Side-chain changes in a minibinder against an Ignavibacteriales oxidoreductase

The target is an NAD(P)/FAD-dependent oxidoreductase from an Ignavibacteriales bacterium, possibly a single domain of it: MKNDYDIIVVGAGPAGSMAARFAAEQGVSVLMLEKDRDVGYPVRCGEAISKAGVEEFIPSDDKWIAAKISKFSFNAPDGSEAIIDFGDAGYVLERRIFDYELARTAAEAGAEILTRAYVNGLLFDEGRVSGVKYEINGEQKEVKAKVVIAADGVESRVGRWAGLRNTH

The starting binder has 88 residues: AIVIAIRPQRDEDEITITVDIKDGDDIEEYTVKADVDDDGKAAANALLKKLEEDEDDDDDDGLNLPILLKIIKKEIQAEFLAPGGFDN

Structure prediction before any mutation:
Amino acid sequence: MKNDYDIIVVGAGPAGSMAARFAAEQGVSVLMLEKDRDVGYPVRCGEAISKAGVEEFIPSDDKWIAAKISKFSFNAPDGSEAIIDFGDAGYVLERRIFDYELARTAAEAGAEILTRAYVNGLLFDEGRVSGVKYEINGEQKEVKAKVVIAADGVESRVGRWAGLRNTH
Amino acid sequence: AIVIAIRPQRDEDEITITVDIKDGDDIEEYTVKADVDDDGKAAANALLKKLEEDEDDDDDDGLNLPILLKIIKKEIQAEFLAPGGFDN
Repeated sequence: MKNDYDIIVVGAGPAGSMAARFAAEQGVSVLMLEKDRDVGYPVRCGEAISKAGVEEFIPSDDKWIAAKISKFSFNAPDGSEAIIDFGDAGYVLERRIFDYELARTAAEAGAEILTRAYVNGLLFDEGRVSGVKYEINGEQKEVKAKVVIAADGVESRVGRWAGLRNTH
Repeated sequence: AIVIAIRPQRDEDEITITVDIKDGDDIEEYTVKADVDDDGKAAANALLKKLEEDEDDDDDDGLNLPILLKIIKKEIQAEFLAPGGFDN
């Protein structure tokens, strides 16, 4: 594994994997870091999506289609209901398998994927972010990047470290 | 290094994706909104148009702007596919 990359992606969910895949397809060096032992672990709730929407990323495959549906409804706390109509082609996803398959397409495009890699800080060079720090197998590691993509969830720790806390 | 952070939020009938791009002390924030029944294409294209309006085409160091914009588009589209699914 190299000690610098063009792009580091933090998080191997669908957004991180698609960023990593597209970047690798452009011929740049990509490292994707995922804290869990496997991409798609732990198991998440299934999600409903149109067949057309998912097929922009990956061909339909029964191994990650938990159910085929035409309509999906959810209810707000005030009792109101919203209905999403997929017509003939909606899927409920098995997210563990789906996330893994998207990450696999990123690896096939040339992205390097490192699991059990817990990103726990940023590197700085003269006040600018220059990479990330991560822990793996009880050891602290560092890797440099030209671009850091924080795909680590709605409360993005990497984004906060970059914008909310300046530690130098 | 340029830091790109994509933060999805979901209200009752709307998905909001905030994209923060930080280059040193310079932080730009973009917001894309779509109805919950969208597949994200329109929202991603709207963000790309805003980014193209705000950028020069100077690309003499590192990754060029067209590649970064396409990466951001793919990430946004995937967030509409499976919002809030990351643990890292």

The site combines an open strand edge with a largely nonpolar helical surface. Binder residues Ile2 and Ile4, in the first strand, form backbone hydrogen bonds with target Lys146, Val148 and Ala150. The binder's second helix lies across target Ala15, Met18, Ala19, Phe22 and Phe57, and salt bridges join binder Asp23 and Lys41 to target Arg128 and Glu56, respectively. All structures here are predicted, and the binding outcomes are computed from them rather than measured.

The first mutant, A82M with G85S, is predicted to bind better than the starting design. In the loop after the second helix, binder Ala82 meets only target Pro14, whereas methionine also reaches Phe98 and Leu102. Binder Leu81 trades target Phe98 for Gly53, and Ser85 finds no stable partner. Fuller coverage of a hydrophobic patch is the likely explanation, although neither change is tested alone. Both are carried forward.

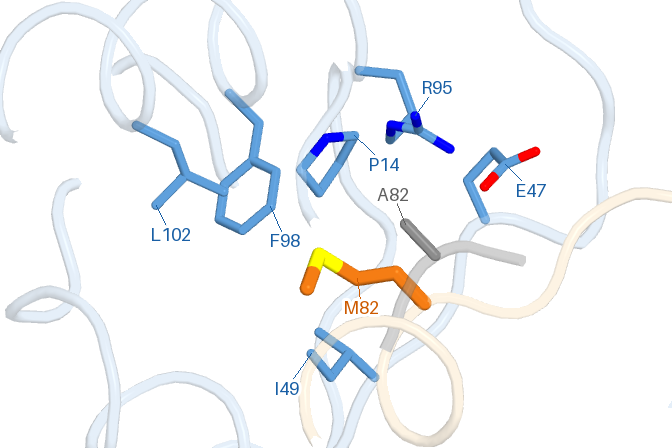
A82M, with the old side chain gray, the new one orange, and target residues including Pro14, Phe98 and Leu102 blue. These views use one predicted model apiece and draw its polar contacts as dashes; the description keeps to bonds found in a majority of the models.

G24L with E75G ranks level with the best design so far and is not kept. In a binder loop, Leu24 rests against target Arg128, while helical Gly75 largely gives up target Ala15 and Ala19. The gain and loss may cancel, or both may be minor.

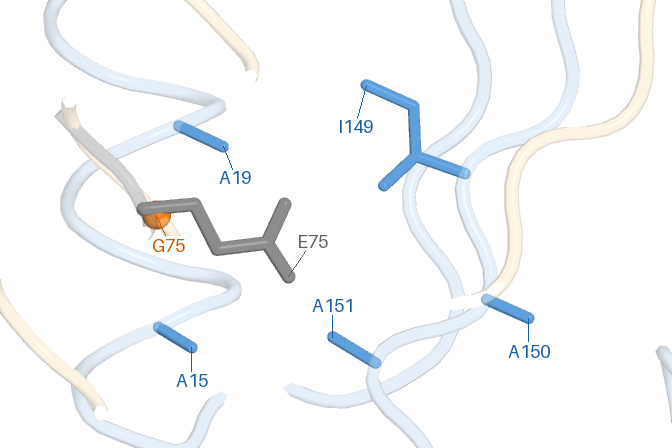
E75G beside target Ala15 and Ala19.

Combining V36A and I67T leaves predicted binding about the same, and neither is retained. Binder loop position 36 has no lasting contact with either side chain. On the second helix, threonine meets target Gln26 as isoleucine does, suggesting that this polar neighbour needs no large hydrophobic partner.

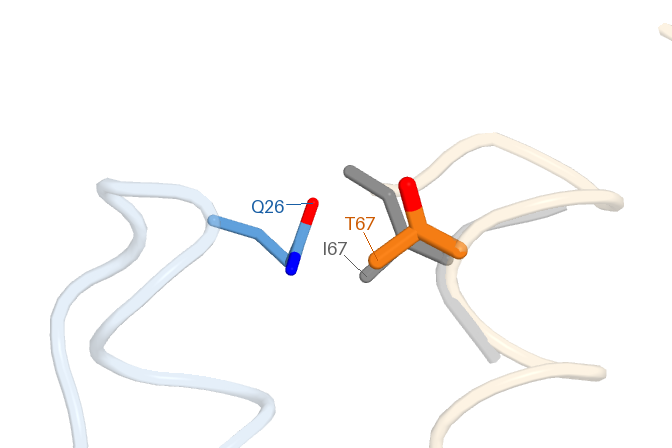
I67T beside target Gln26.

The I4V and F86I mutant performs comparably in silico and is set aside. Binder Val4 loses the contact with target Val147 but preserves the backbone bonds to Val148 and Ala150, which may matter more. Binder loop position 86 remains unengaged.

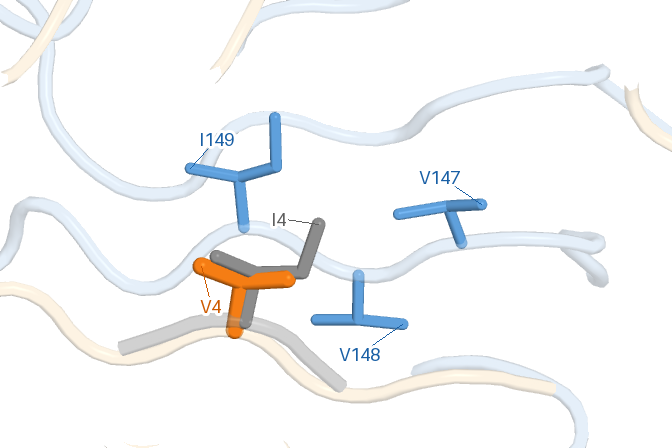
I4V against target Val147, Val148 and Ile149.

K74E is expected to leave affinity essentially unchanged and is not adopted. This binder helix position stays against target Phe22 and adds Met18. Lysine and glutamate both offer methylene groups to these nonpolar residues, which may explain the tolerance of charge reversal.

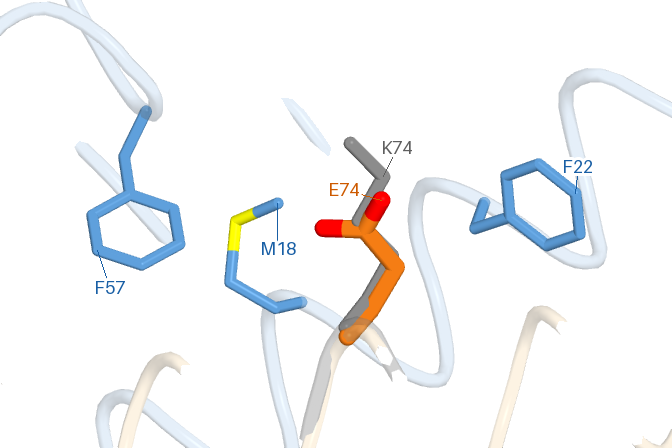
K74E near target Met18, Phe22 and Phe57.

V3I with L81P ranks lower and is discarded. In the best design so far, binder Val3 sits against target Val129 and Ala162, and binder Leu81 against target Ile49, Gly53 and Phe57. The mutant cannot be placed reliably, so its contacts are unknown. Proline lacks a backbone amide hydrogen and could distort the second helix, though a bulkier residue in the strand might also interfere.

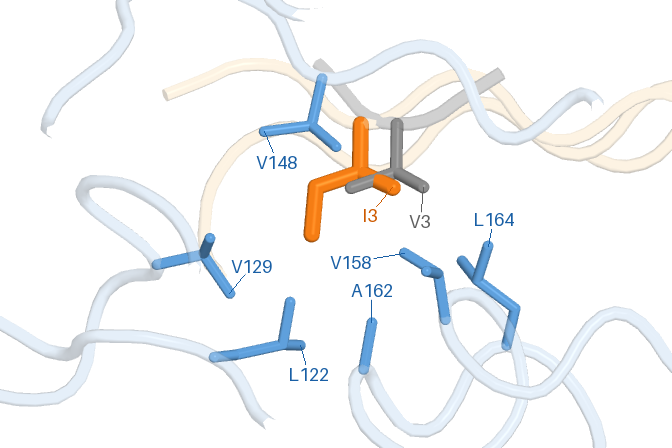
V3I among target residues including Val129, Val148 and Ala162.

Together, E75W and Q77K make little difference to the ranking and are dropped. On the binder's second helix, Trp75 keeps target Ala15 and Ala19 and extends to Ile149, Ala150 and Ala151. Binder position 77 exchanges a faint contact with target Phe57 for a salt bridge to Glu56. The contacts do not explain why this brings no benefit.

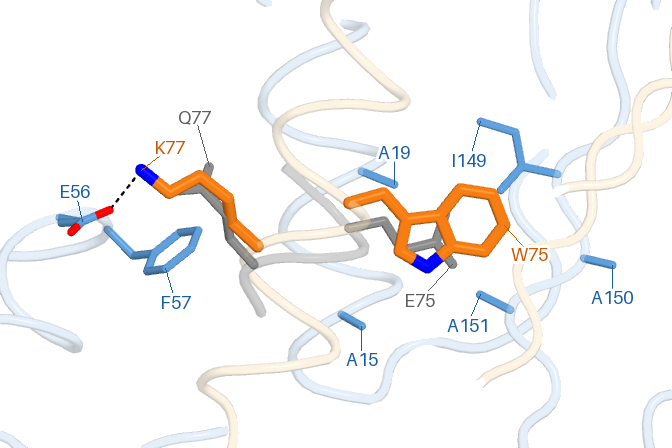
E75W and Q77K with target residues including Ala15, Glu56 and Ile149.

F86L alone is predicted to be neutral, so phenylalanine stays. Neither side chain holds steadily to the target from this loop, and a new contact between binder Asp37 and target Ile84 brings no evident advantage.

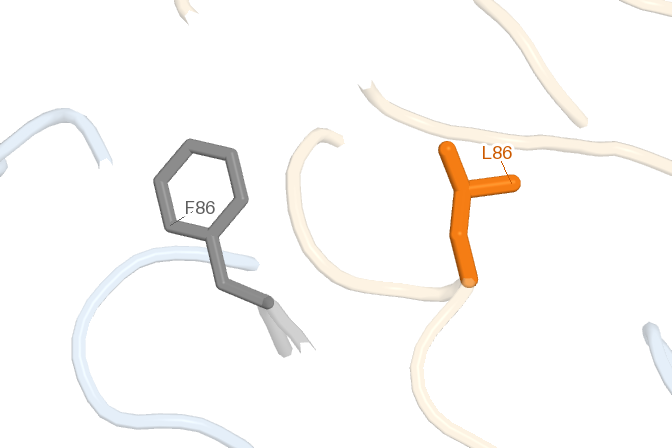
F86L, with the old binder laid onto the new pose and no target residue close enough to draw.

The mutant carrying A1I and R7S underperforms in silico and is not kept. Beforehand, binder Ala1 lies against target Val129 and Lys146, and binder Arg7, further along the strand, against target Ser156 and near the like-charged Arg165. Afterwards the modelled complex is too uncertain to interpret. Crowding at the terminus and loss of the long arginine side chain are both possible causes.

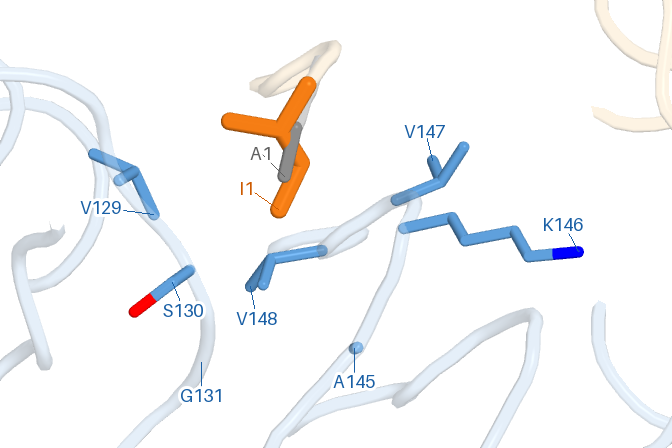
A1I near target Val129, Ser130 and Lys146.

I71R with F86W is expected to reduce affinity, and both are abandoned. Binder Ile71 faces target Ala19, Phe22 and Ala23 from the second helix, while the mutant has no dependable binding arrangement. A charge on that nonpolar surface is the likelier problem, since binder position 86 tolerates isoleucine and leucine, but tryptophan cannot be excluded.

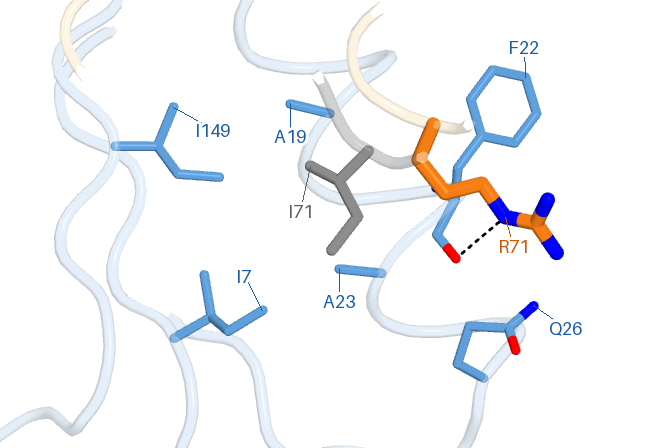
I71R facing target Ala19, Phe22 and Ala23.

P8D with D20M ranks alongside the best design so far, which stands. In the binder's first strand, position 8 loses a marginal contact with target Val154. In the second, Met20 meets target Leu164 just as aspartate does, gaining no new partner despite its greater hydrophobicity.

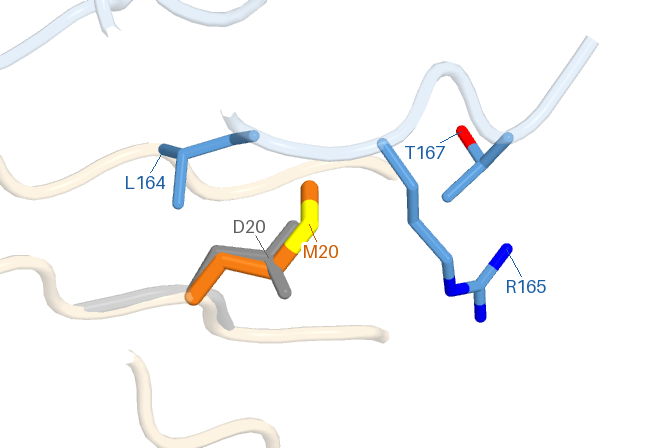
D20M beside target Leu164, Arg165 and Thr167.

Predicted binding holds steady with A1G and M82L, which are not carried forward. Binder Gly1 loses alanine's side-chain contacts but keeps the backbone bond to target Val129. Binder Leu82 retains target Pro14 and Phe98 while losing Leu102, so another sizeable aliphatic residue appears adequate for this patch.

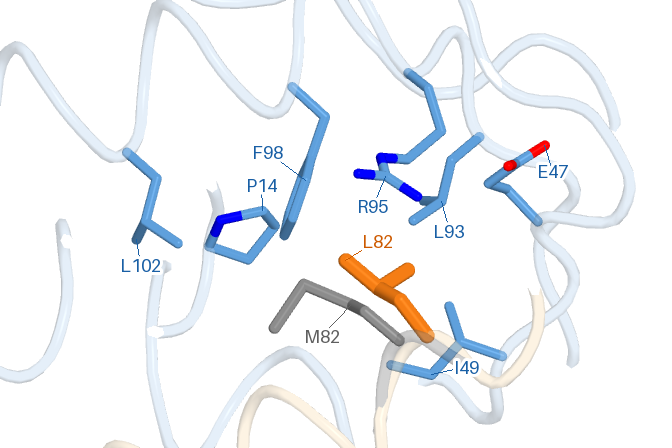
M82L with target residues including Pro14, Phe98 and Leu102.

P83D has no clear effect in silico, and proline remains. This binder loop residue only grazes target Gly46 and Glu47, and aspartate has no consistent partner. New contacts elsewhere, including a hydrogen bond from binder Ser85 to target Glu47, do not lift the ranking.

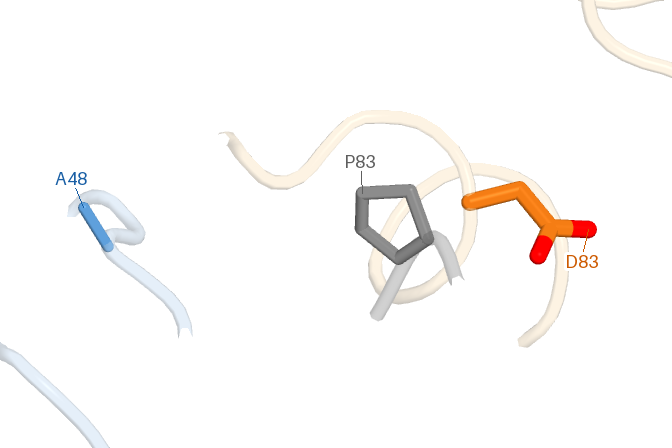
P83D beside target Ala48.

E29K is predicted to bind about equally well and is set aside. Position 29, in the binder's third strand, makes no persistent target contact with either charge, consistent with a peripheral role.

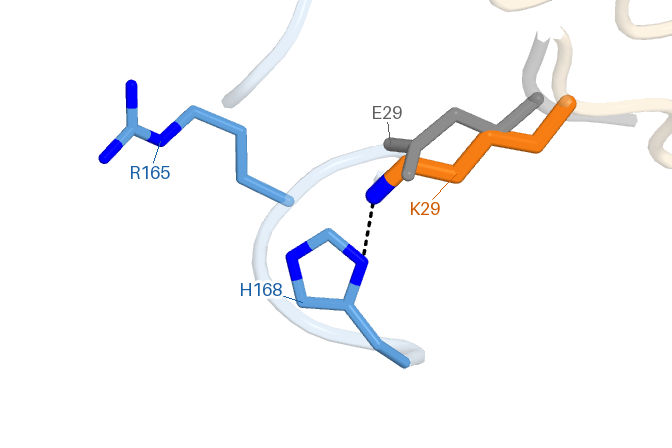
E29K with target Arg165 and His168.

A78M outperforms the best design so far by a large margin in silico. On the second helix, binder Ala78 touches target Ala15, Met18 and Phe57. Methionine keeps these and reaches Pro14 and Leu102, suggesting that its long, flexible side chain fills a hydrophobic hollow that alanine leaves partly empty. Binder Met82 also gains target Leu93 and Arg95, while binder Lys70 and Ile71 lose target Phe22. The improvement belongs to this single change, which is kept.

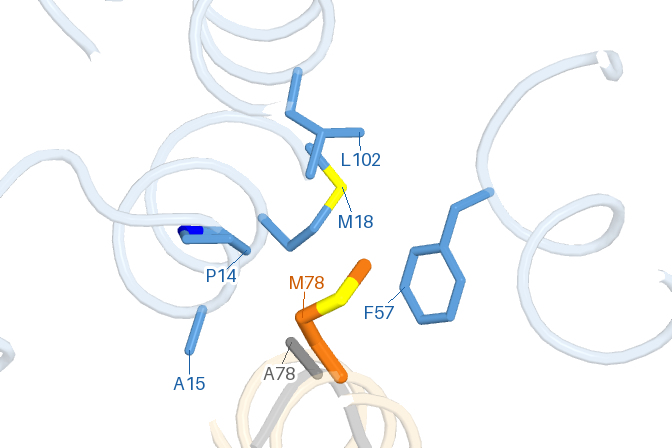
A78M among target Pro14, Ala15, Met18, Phe57 and Leu102.

Against this new best design, F86S with D87H ranks about the same and is dropped. Binder Phe86 now lies on target Phe74 and Asn75, whereas serine merely brushes Glu47. Binder position 87 has no steady partner either way. The aromatic contact in this tail therefore seems dispensable.

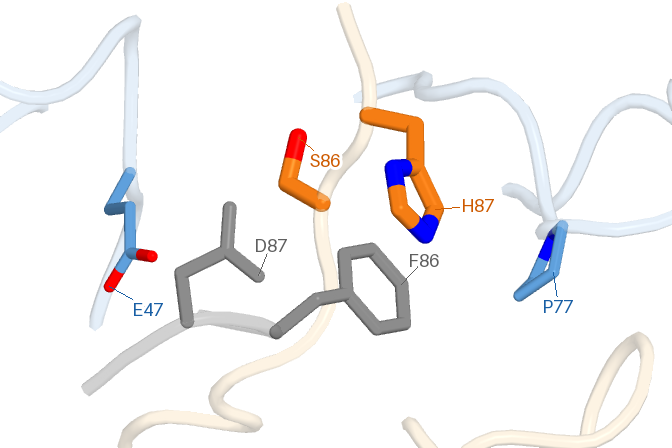
F86S and D87H near target Glu47 and Pro77, with the old binder laid onto the new pose.

A5E with E14K is expected to enhance affinity. In the first strand, binder Ala5 scarcely reaches target Ala150 and Leu164. Glutamate rests on target Ala150, hydrogen-bonds to Ser156 and forms a salt bridge with Arg165, apparently outweighing its closeness to the negative Asp152. Binder position 14, in the second strand, has no stable contact before or after, so Glu5 is the more plausible contributor, though it is not isolated. Both changes are carried forward.

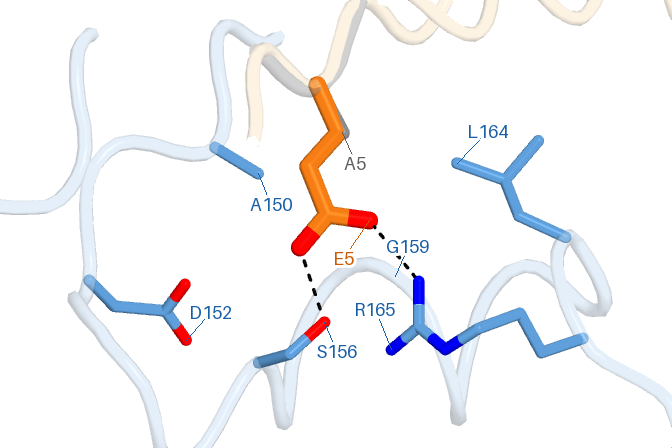
A5E with target residues including Ala150, Asp152, Ser156 and Arg165.

The I27V and L81M mutant is predicted to bind worse and is discarded. In the binder's third strand, Val27 still touches target Leu164, and helical Met81 keeps leucine's target partners Ile49, Gly53 and Phe57. These unchanged contacts do not explain the decline, and either change could be responsible.

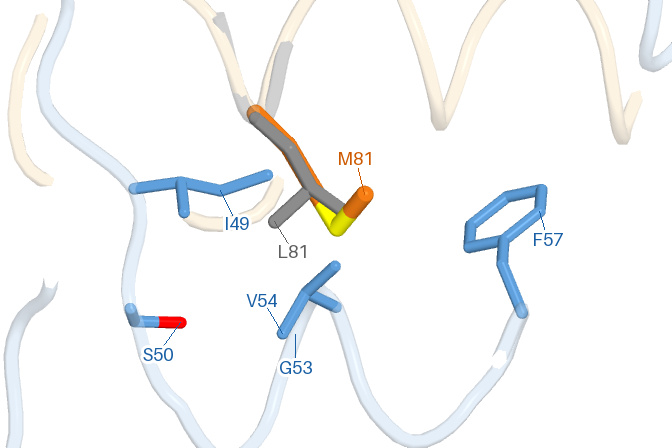
L81M against target Ile49, Gly53 and Phe57.

The best design overall carries A5E, E14K, A78M, A82M and G85S, has a confidently modelled interface, and ranks far higher than the start: AIVIEIRPQRDEDKITITVDIKDGDDIEEYTVKADVDDDGKAAANALLKKLEEDEDDDDDDGLNLPILLKIIKKEIQMEFLMPGSFDN

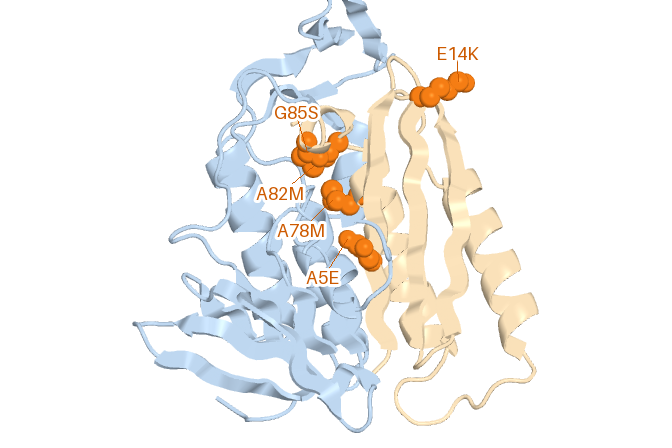
The final complex, with the target pale blue, the binder pale orange and side chains that differ from the start as orange spheres.

The predictions favor a binder that pairs its first strand with the backbone of target Lys146 to Ala150 and fills the hydrophobic surface around target Pro14, Met18, Phe57, Phe98 and Leu102. Methionine at binder position 78 has the clearest support. Paired changes also point to methionine or leucine at binder position 82, and to glutamate at position 5, facing target Ser156 and Arg165. Extra contacts at binder positions 74, 75 and 77 bring no evident gain, nor do changes at 83, 86 and 87.

The predictions also favor keeping binder Ile71 and Leu81 on their nonpolar patches, and avoiding arginine at 71 and proline or methionine at 81. These cautions come from double mutants, so V3I, I27V and F86W remain suspect too, as does the pairing of A1I with R7S.